# Reading an antibody interface on a GIY-YIG domain-containing protein

A helical aspartate sits where the heavy and light chains of this antibody Fv meet their target, a GIY-YIG domain-containing protein from Bacteroidota. Around it lies a mostly helical surface that mixes hydrophobic and polar side chains. Every structure and every effect on binding described here is computed by a predictive model, not measured.

Target: MSVCYIIFSPSLNKFYTGITQEPVHIRIEKHNKHQYGAHRFTAKATDWELYLLLEAQSYSHARRMELKIKKMKSAKFIRDLKENLDLQSLLIQQTI

Starting antibody: VH: EVTLKESGPALVKPTQTLTLTCTFSGFSLNSGHIKVGWIRQPPGKALEWLANINVNDKKWYNPSLKNRLTISKDTSKNQVVLTMTNMDPVDTATYYCARDRTLRIDVWGQGTMVTVSS VL: DIQMTQSPSSLSASVGDRVTITCLASEDIYGLLAWYQQKPGKAPKLLIYAADLLESGVPSRFSGSGSGTDYTLTISSLQPEDFATYYCQQYLLYPLTFGGGTKVEIK

Backbone model:
Amino acid sequence: MSVCYIIFSPSLNKFYTGITQEPVHIRIEKHNKHQYGAHRFTAKATDWELYLLLEAQSYSHARRMELKIKKMKSAKFIRDLKENLDLQSLLIQQTI
Amino acid sequence: EVTLKESGPALVKPTQTLTLTCTFSGFSLNSGHIKVGWIRQPPGKALEWLANINVNDKKWYNPSLKNRLTISKDTSKNQVVLTMTNMDPVDTATYYCARDRTLRIDVWGQGTMVTVSS
Amino acid sequence: DIQMTQSPSSLSASVGDRVTITCLASEDIYGLLAWYQQKPGKAPKLLIYAADLLESGVPSRFSGSGSGTDYTLTISSLQPEDFATYYCQQYLLYPLTFGGGTKVEIK
């Protein structure tokens, strides 16, 4: 299963958007243990928590969702996305 | 064919409680994405959303009226009920029941006119 | 609450005219906007959802556009049956809110 996920660090007060085909809690543990490299943005914190999980039809679909979310460069958009199922549905539909 | 029909009193006195029933057919509340709700329109004025309810009994109310509104459902009868307390002449409007589904309110009832006067 | 400011409040037009109606949201609504048509004595009818998606059975002369806070309904060639009041509505935040309406009248 491919997913697009958003995680939040309370210590950084920052969101991070990524994709994975592994269980998302495994992916988050790897971020918190810095297993993706010391130069990665997520290596700046150890307190990453799942904020939003979006199921995708394919890895390519998850990638297109990730890119669209990153292009917004907006924490407000991410908060609106979590709180609004219609916005999630629109994002999913627009990125098939 | 999807239909919704509003029923209830045409005339209500000030301070009384209004109870409106929406009976719908051609669909059921069987997914969290499907909501049934109420919108009103005073004569010659704009539409005002009142409340929504879904299959999981999650309820959304217009906060300007939420102390006065109660929405409930009977899924076995395909009915949604709106109760509005302390009616006032300014609440005179056509009341619509509608299906609210992902990204849109796609089907509306014909509406029922409710007049609030002494 | 998200306020929807619709303009103009009324307009007069002739059959065959291009008609443009605008809707301004008080904050970014990310295209979560619908347009409805309402004729006197009738319930509203959905025309456009998600800002630019045409509802099934709606004539192609109706189109929606816009992003952010600014949205537009266009009727490319007005027909006699299009004389009605049009409403925009946002879907981002509860309470769901409508514009004040635009009455399209025969000239």

Numbering runs sequentially along each chain and follows no antibody scheme. Antibody residues are marked heavy or light, and unmarked residues belong to the target.

That aspartate is D86. It forms a backbone hydrogen bond with heavy L103 and lies against light L32 and light Y91. Nearby, light Y30 rests on M72, F77, D80 and L87, and light E27 makes a salt bridge with K76. Light Y91 and light L92 form backbone hydrogen bonds to N84, in a target loop. Each mutant is built on and compared with the template, meaning the best design so far.

## CDR-L1 and CDR-L3, facing D80 and N84

The predicted effect of light Y30→L on binding, judged against the starting template, is a large reduction. Tyrosine spreads its ring across the patch around F77 and hydrogen-bonds to D80. Leucine is hydrophobic too, but shorter and without a hydroxyl, so it probably cannot do both jobs. The mutant has no reliably predicted pose in which to check this.

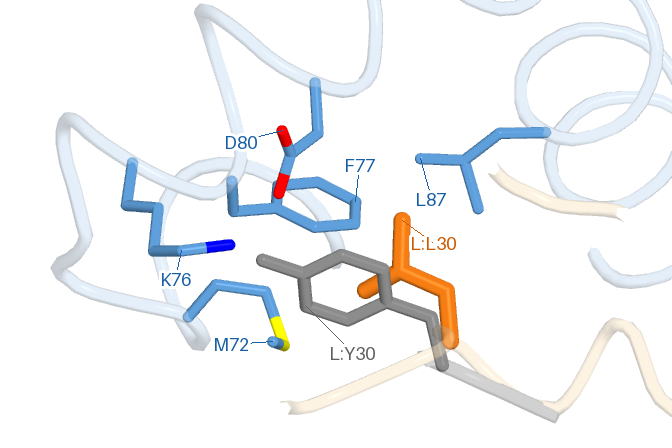
Light Y30→L laid onto the template's pose, with the old side chain gray, the new one orange, and target M72, K76, F77, D80 and L87 blue. Throughout, dashed lines are the polar contacts of just the one model drawn; the discussion ignores those that don't recur across predictions.

It seems that heavy T102→Q/light L92→N, when placed in the template, is very unfavorable to predicted binding. Heavy T102 only grazes D86 and S89, whereas light L92 leans on N84 as well as bonding to it. The new complex cannot be modelled with confidence, and this pair alone does not show which substitution is responsible.

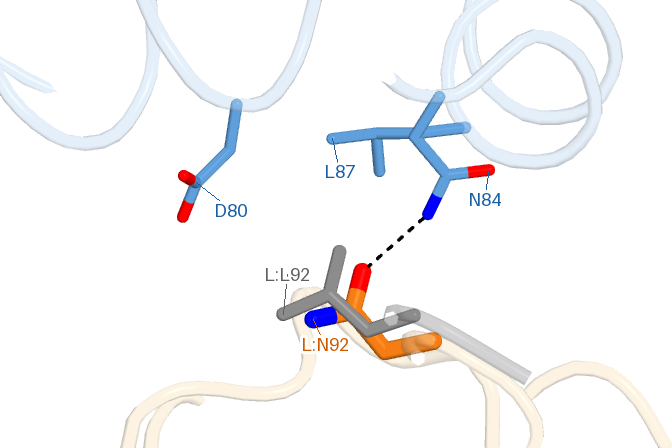
Light L92→N in the double mutant, with target D80, N84 and L87.

Swapping in light L92→N alone is expected to leave the antibody a far weaker binder. Again no dependable pose emerges, so this substitution is damaging without any help from the heavy chain. Asparagine is close to leucine in size and could in principle keep a backbone hydrogen bond, which suggests that the nonpolar surface of leucine is what matters.

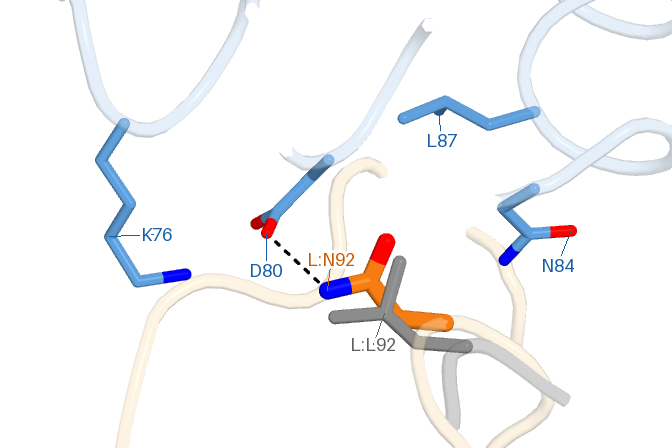
Light L92→N alone, with target K76, D80, N84 and L87.

The thing to know about light E27→K/light G31→W is that it greatly weakens the modelled interaction. The lysine puts a positive charge where glutamate pairs with K76, and the tryptophan adds a bulky ring where glycine just brushes L90. Repulsion and crowding are both plausible, but the pose is uncertain and neither is isolated. The starting design remains the template.

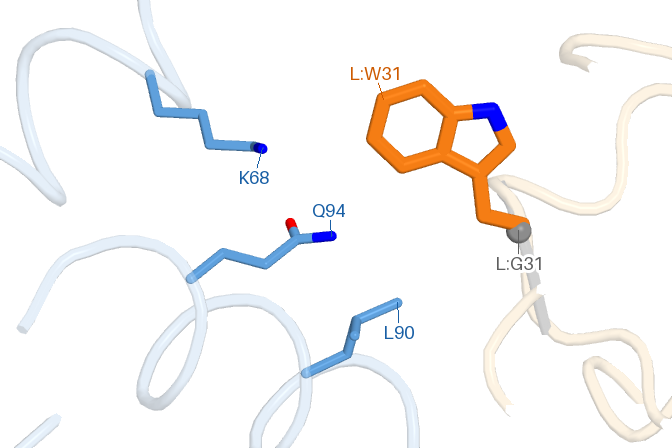
Light G31→W laid onto the template's pose, with target K68, L90 and Q94.

## Around D86 and Q93

Should light L53→R/light Y91→G be adopted, the target is predicted to be held more tightly. Light L53, in CDR-L2, has no steady partner, while the longer arginine reaches Q93 and hydrogen-bonds to it. Light G91 gives up the ring's contact with D86 but keeps the backbone hydrogen bond to N84. The gain may come from the new bond, from extra room beside D86, or from both. Both substitutions enter the template.

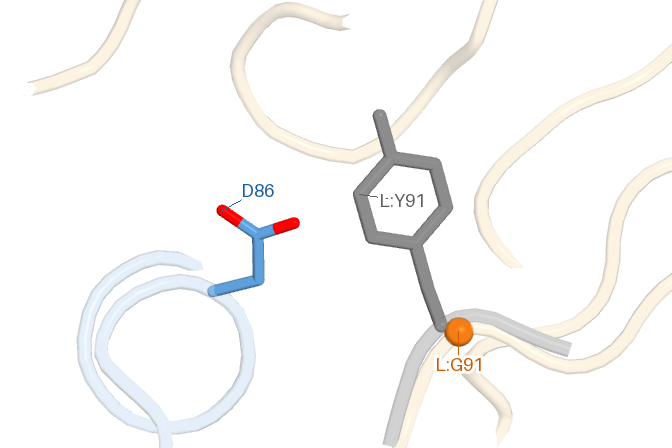
Light Y91→G beside target D86.

Judged against this new template, the computed effect of light Y30→F/light R53→H is a large reduction in binding. Phenylalanine keeps the ring but lacks the hydroxyl that bonds to D80, and histidine may be too short to reach Q93. Loss of either polar contact is a reasonable inference, though there is no trustworthy pose to confirm it.

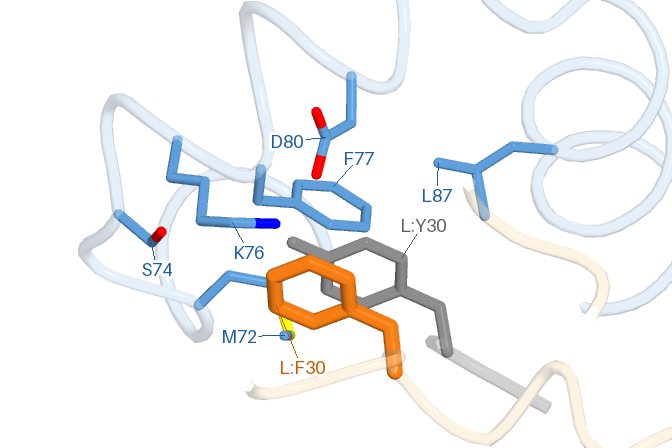
Light Y30→F, with target M72, S74, K76, F77, D80 and L87.

## CDR-H3 together with CDR-L1

Placed in the template, heavy T102→V/light G31→A appears unfavorable to predicted binding. Valine retains the threonine's faint contacts with D86 and S89 and adds an equally faint one with Q93, while alanine loses the glycine's slight touch on L90. These small changes do not really explain the decline, and the pair is left behind.

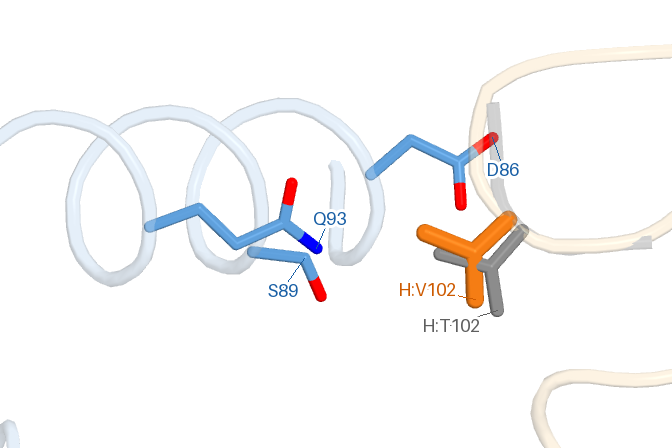
Heavy T102→V, with target D86, S89 and Q93.

Swapping in heavy L103→G/light Y30→H is predicted to make a much weaker binder. Heavy L103 lies against D86 and makes a backbone hydrogen bond to it, and glycine removes that side chain and may loosen the loop. Histidine offers the F77 patch a smaller, more polar ring than tyrosine does. Either could be costly, and the mutant cannot be placed reliably on the target.

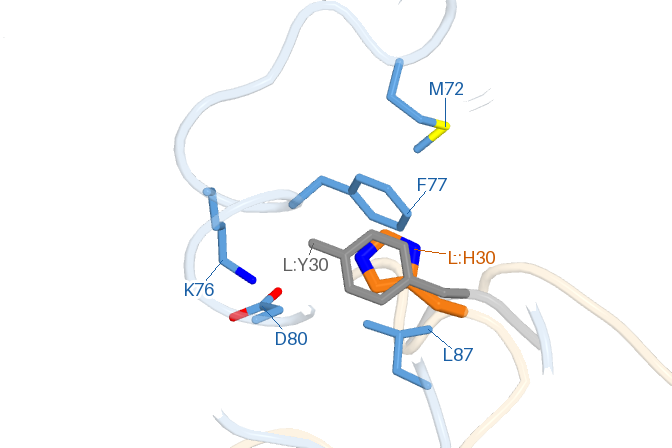
Light Y30→H, with target M72, K76, F77, D80 and L87.

## The charges at K76 and D80 and the neighboring leucines

The thing to know about light L93→K is that it strengthens the predicted interaction. The leucine has no lasting contact with the target, whereas lysine forms a salt bridge with D80, and light Y30 gains a hydrogen bond to K76. Like charges also approach each other, with light K93 near K76 and light E27 near D80. The attractions apparently outweigh the repulsions, and light K93 joins the template.

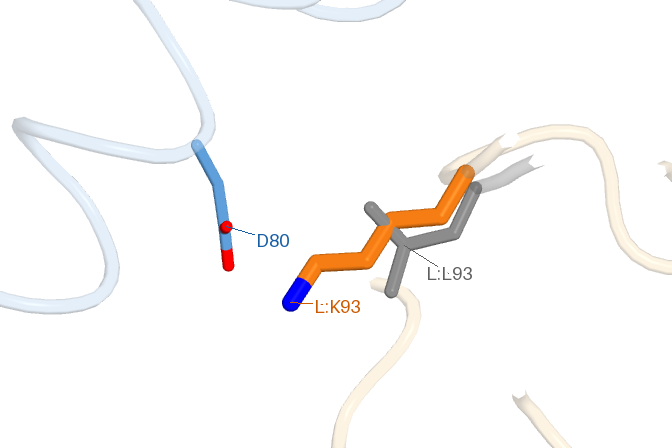
Light L93→K beside target D80.

Should light L32→Y be adopted, the target is expected to be held far more weakly. Leucine fits against D86, L87 and L90, a largely nonpolar stretch of helix that suits a branched aliphatic side chain. A long, rigid tyrosine may not fit that space, although the mutant's pose is too uncertain to show a clash.

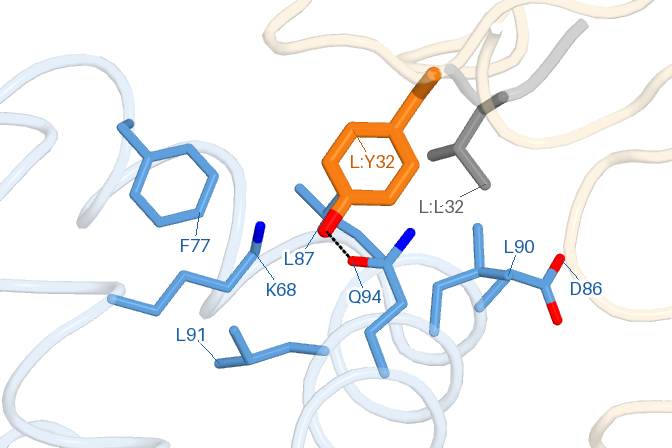
Light L32→Y, with nearby target residues including F77, D86, L87 and L90.

The modelled effect of heavy R101→T/light K93→G on binding, judged against the template, is an improvement. Heavy R101 has no consistent target contact, and threonine there only skims D86. Light G93 gives up the salt bridge to D80, and the bond from light Y30 to K76 goes too, but so do the like-charge pairings that came with the lysine.

Relief of repulsion or a change in either loop's shape could contribute, so neither substitution gets sole credit. Both are carried forward. Notice that a design can lose a salt bridge and still come out ahead.

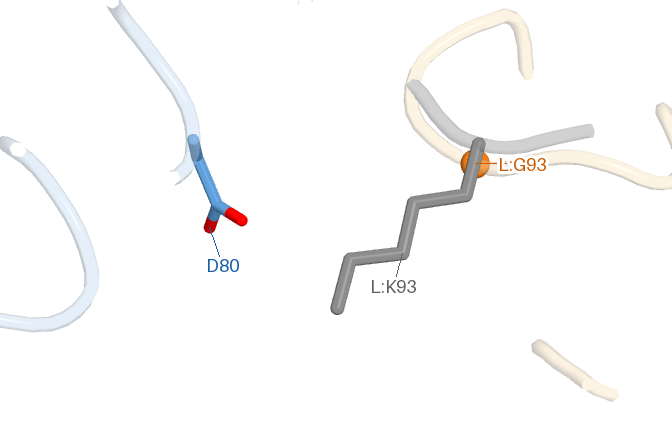
Light K93→G beside target D80.

## From the F77 patch to Q93

It seems that light Y30→M is strongly unfavorable to computed binding in this template. Methionine still lies on F77 and L87, but loses M72 and D80, and the antibody shifts on the target. Heavy H33 now hydrogen-bonds to D86, while heavy K35 and heavy K58 form salt bridges with D86 and E83, respectively.

In exchange, light L32 comes off D86, light R53 loses its bond to Q93, and light L92 stops packing against N84. The new heavy-chain contacts evidently do not compensate. As with leucine at this position, hydrophobicity alone looks insufficient, and the tyrosine may help set the whole pose.

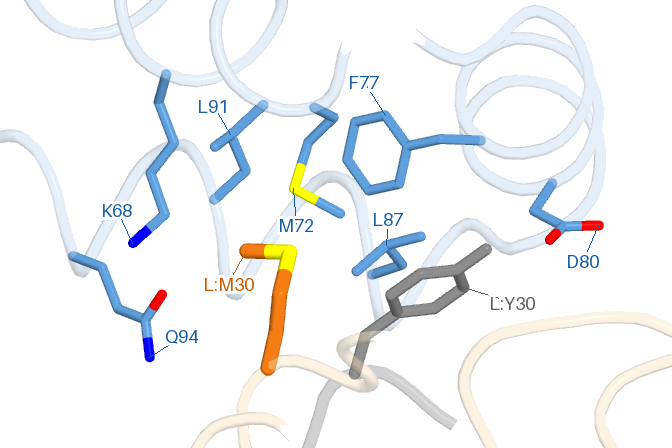
Light Y30→M, with nearby target residues including M72, F77, D80 and L87.

Swapping in heavy T102→A/light R53→Y leaves a far weaker binder in the prediction. Heavy T102 lightly touches D86, S89 and Q93 in the template, and alanine keeps only the touch on D86. Light Y53 rests against Q93 without the arginine's hydrogen bond. Packing may be a poor replacement for that bond, but the heavy-chain substitution could also be responsible.

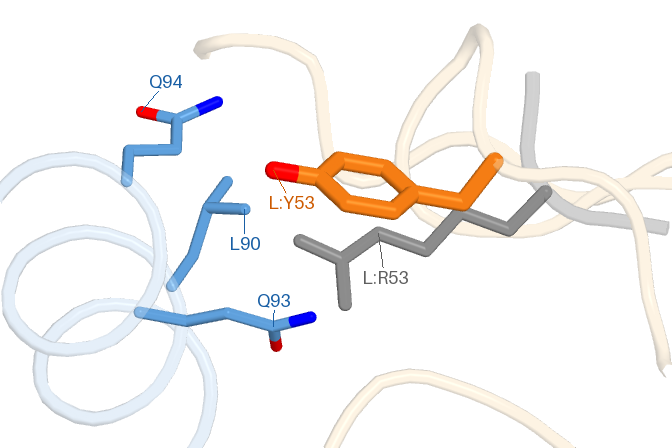
Light R53→Y, with target L90, Q93 and Q94.

## The light chain over N84 and D86

The thing to know about light E27→L/light G91→A is that it sharply weakens the computed interaction. Leucine cannot form the salt bridge and scarcely reaches K76. Light A91 loses the backbone hydrogen bond to N84, keeping only a glancing contact, and light L92 no longer nestles against N84. Separate parts of the interface suffer at once, so the cost cannot be divided between them.

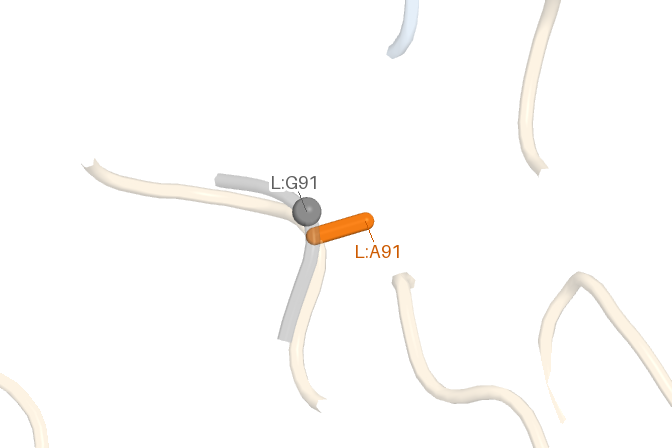
Light G91→A in the double mutant, with no target residue close enough to be drawn.

Should light G91→A be adopted alone, the target is still predicted to be held much more weakly. This time the backbone hydrogen bond to N84 survives, so the contacts do not explain the loss. One possibility is that CDR-L3 in this template benefits from backbone angles that glycine adopts most easily.

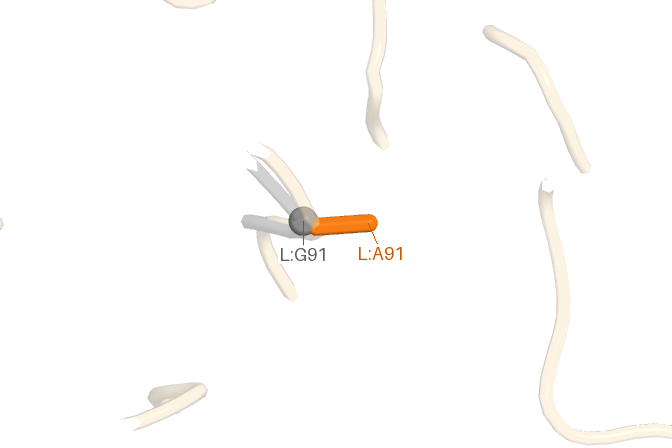
Light G91→A alone, with no target residue close enough to be drawn.

The expected effect of light L32→R, judged against the template, is a large loss of binding, and no reliable pose is found. An arginine near D86 might look attractive, but the leucine it replaces also covers L87 and L90. Together with the tyrosine result, this suggests that the position needs a compact nonpolar side chain.

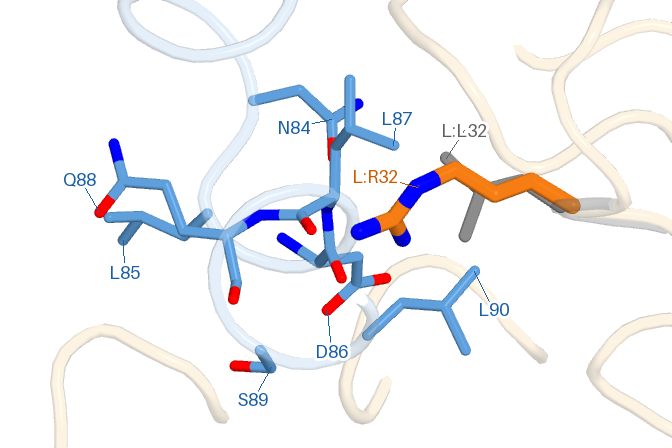
Light L32→R laid onto the template's pose, with target residues N84 through L90.

It seems that light G91→T, placed in the template, is highly unfavorable to modelled binding. Threonine makes only marginal contact with D86, and both it and light L92 lose their backbone hydrogen bonds to N84. Light L92 also trades its packing on D80 for L87. A like-charge approach between heavy D100 and D86 disappears, but without rescuing the mutant. The branched side chain probably disturbs how CDR-L3 sits over N84, and the template keeps its glycine.

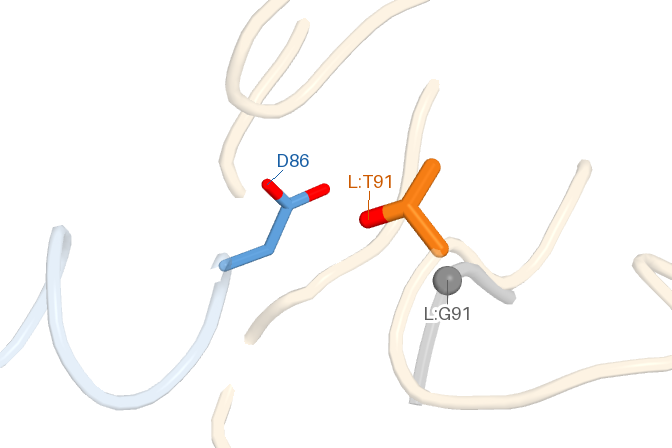
Light G91→T beside target D86.

## The interface as a whole

The best design carries heavy R101→T/light L53→R/light Y91→G/light L93→G. It is predicted to bind far better than the starting antibody, and its interface is modelled with confidence.

Final antibody: VH: EVTLKESGPALVKPTQTLTLTCTFSGFSLNSGHIKVGWIRQPPGKALEWLANINVNDKKWYNPSLKNRLTISKDTSKNQVVLTMTNMDPVDTATYYCARDTTLRIDVWGQGTMVTVSS VL: DIQMTQSPSSLSASVGDRVTITCLASEDIYGLLAWYQQKPGKAPKLLIYAADRLESGVPSRFSGSGSGTDYTLTISSLQPEDFATYYCQQGLGYPLTFGGGTKVEIK

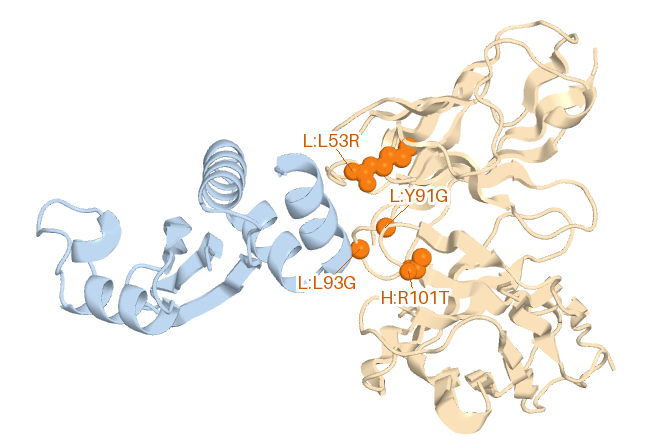
The whole final complex, with the target pale blue, the antibody pale orange, and the side chains that differ from the start as orange spheres.

The predictions favor an interface carried mainly by the light chain. Light 30 is best as tyrosine, whose ring covers M72, F77 and L87 while its hydroxyl bonds to D80. Leucine is preferred at light 32, against D86, L87 and L90, and at light 92, against D80 and N84. At light 91, glycine does much better than alanine or threonine and supports the backbone hydrogen bonding to N84.

Around this core, the favored design has an acidic light E27 for K76, a long hydrogen-bond donor in light R53 for Q93, and heavy L103 against D86. These preferences are less certain, because each position changes only alongside another. The same caution applies to light G31, light G93, heavy T101 and heavy T102. Heavy H33 rests on L85 and heavy D100 remains near the like-charged D86, but neither is varied.

The predictions argue most directly against replacing the ring at light 30 with leucine or methionine, putting a bulky or charged residue at light 32, making light 92 polar, or adding even a small side chain to light G91. They favor closely fitting nonpolar side chains on the target's helices, polar partners for K76, D80 and Q93, and a CDR-L3 backbone that stays seated on N84.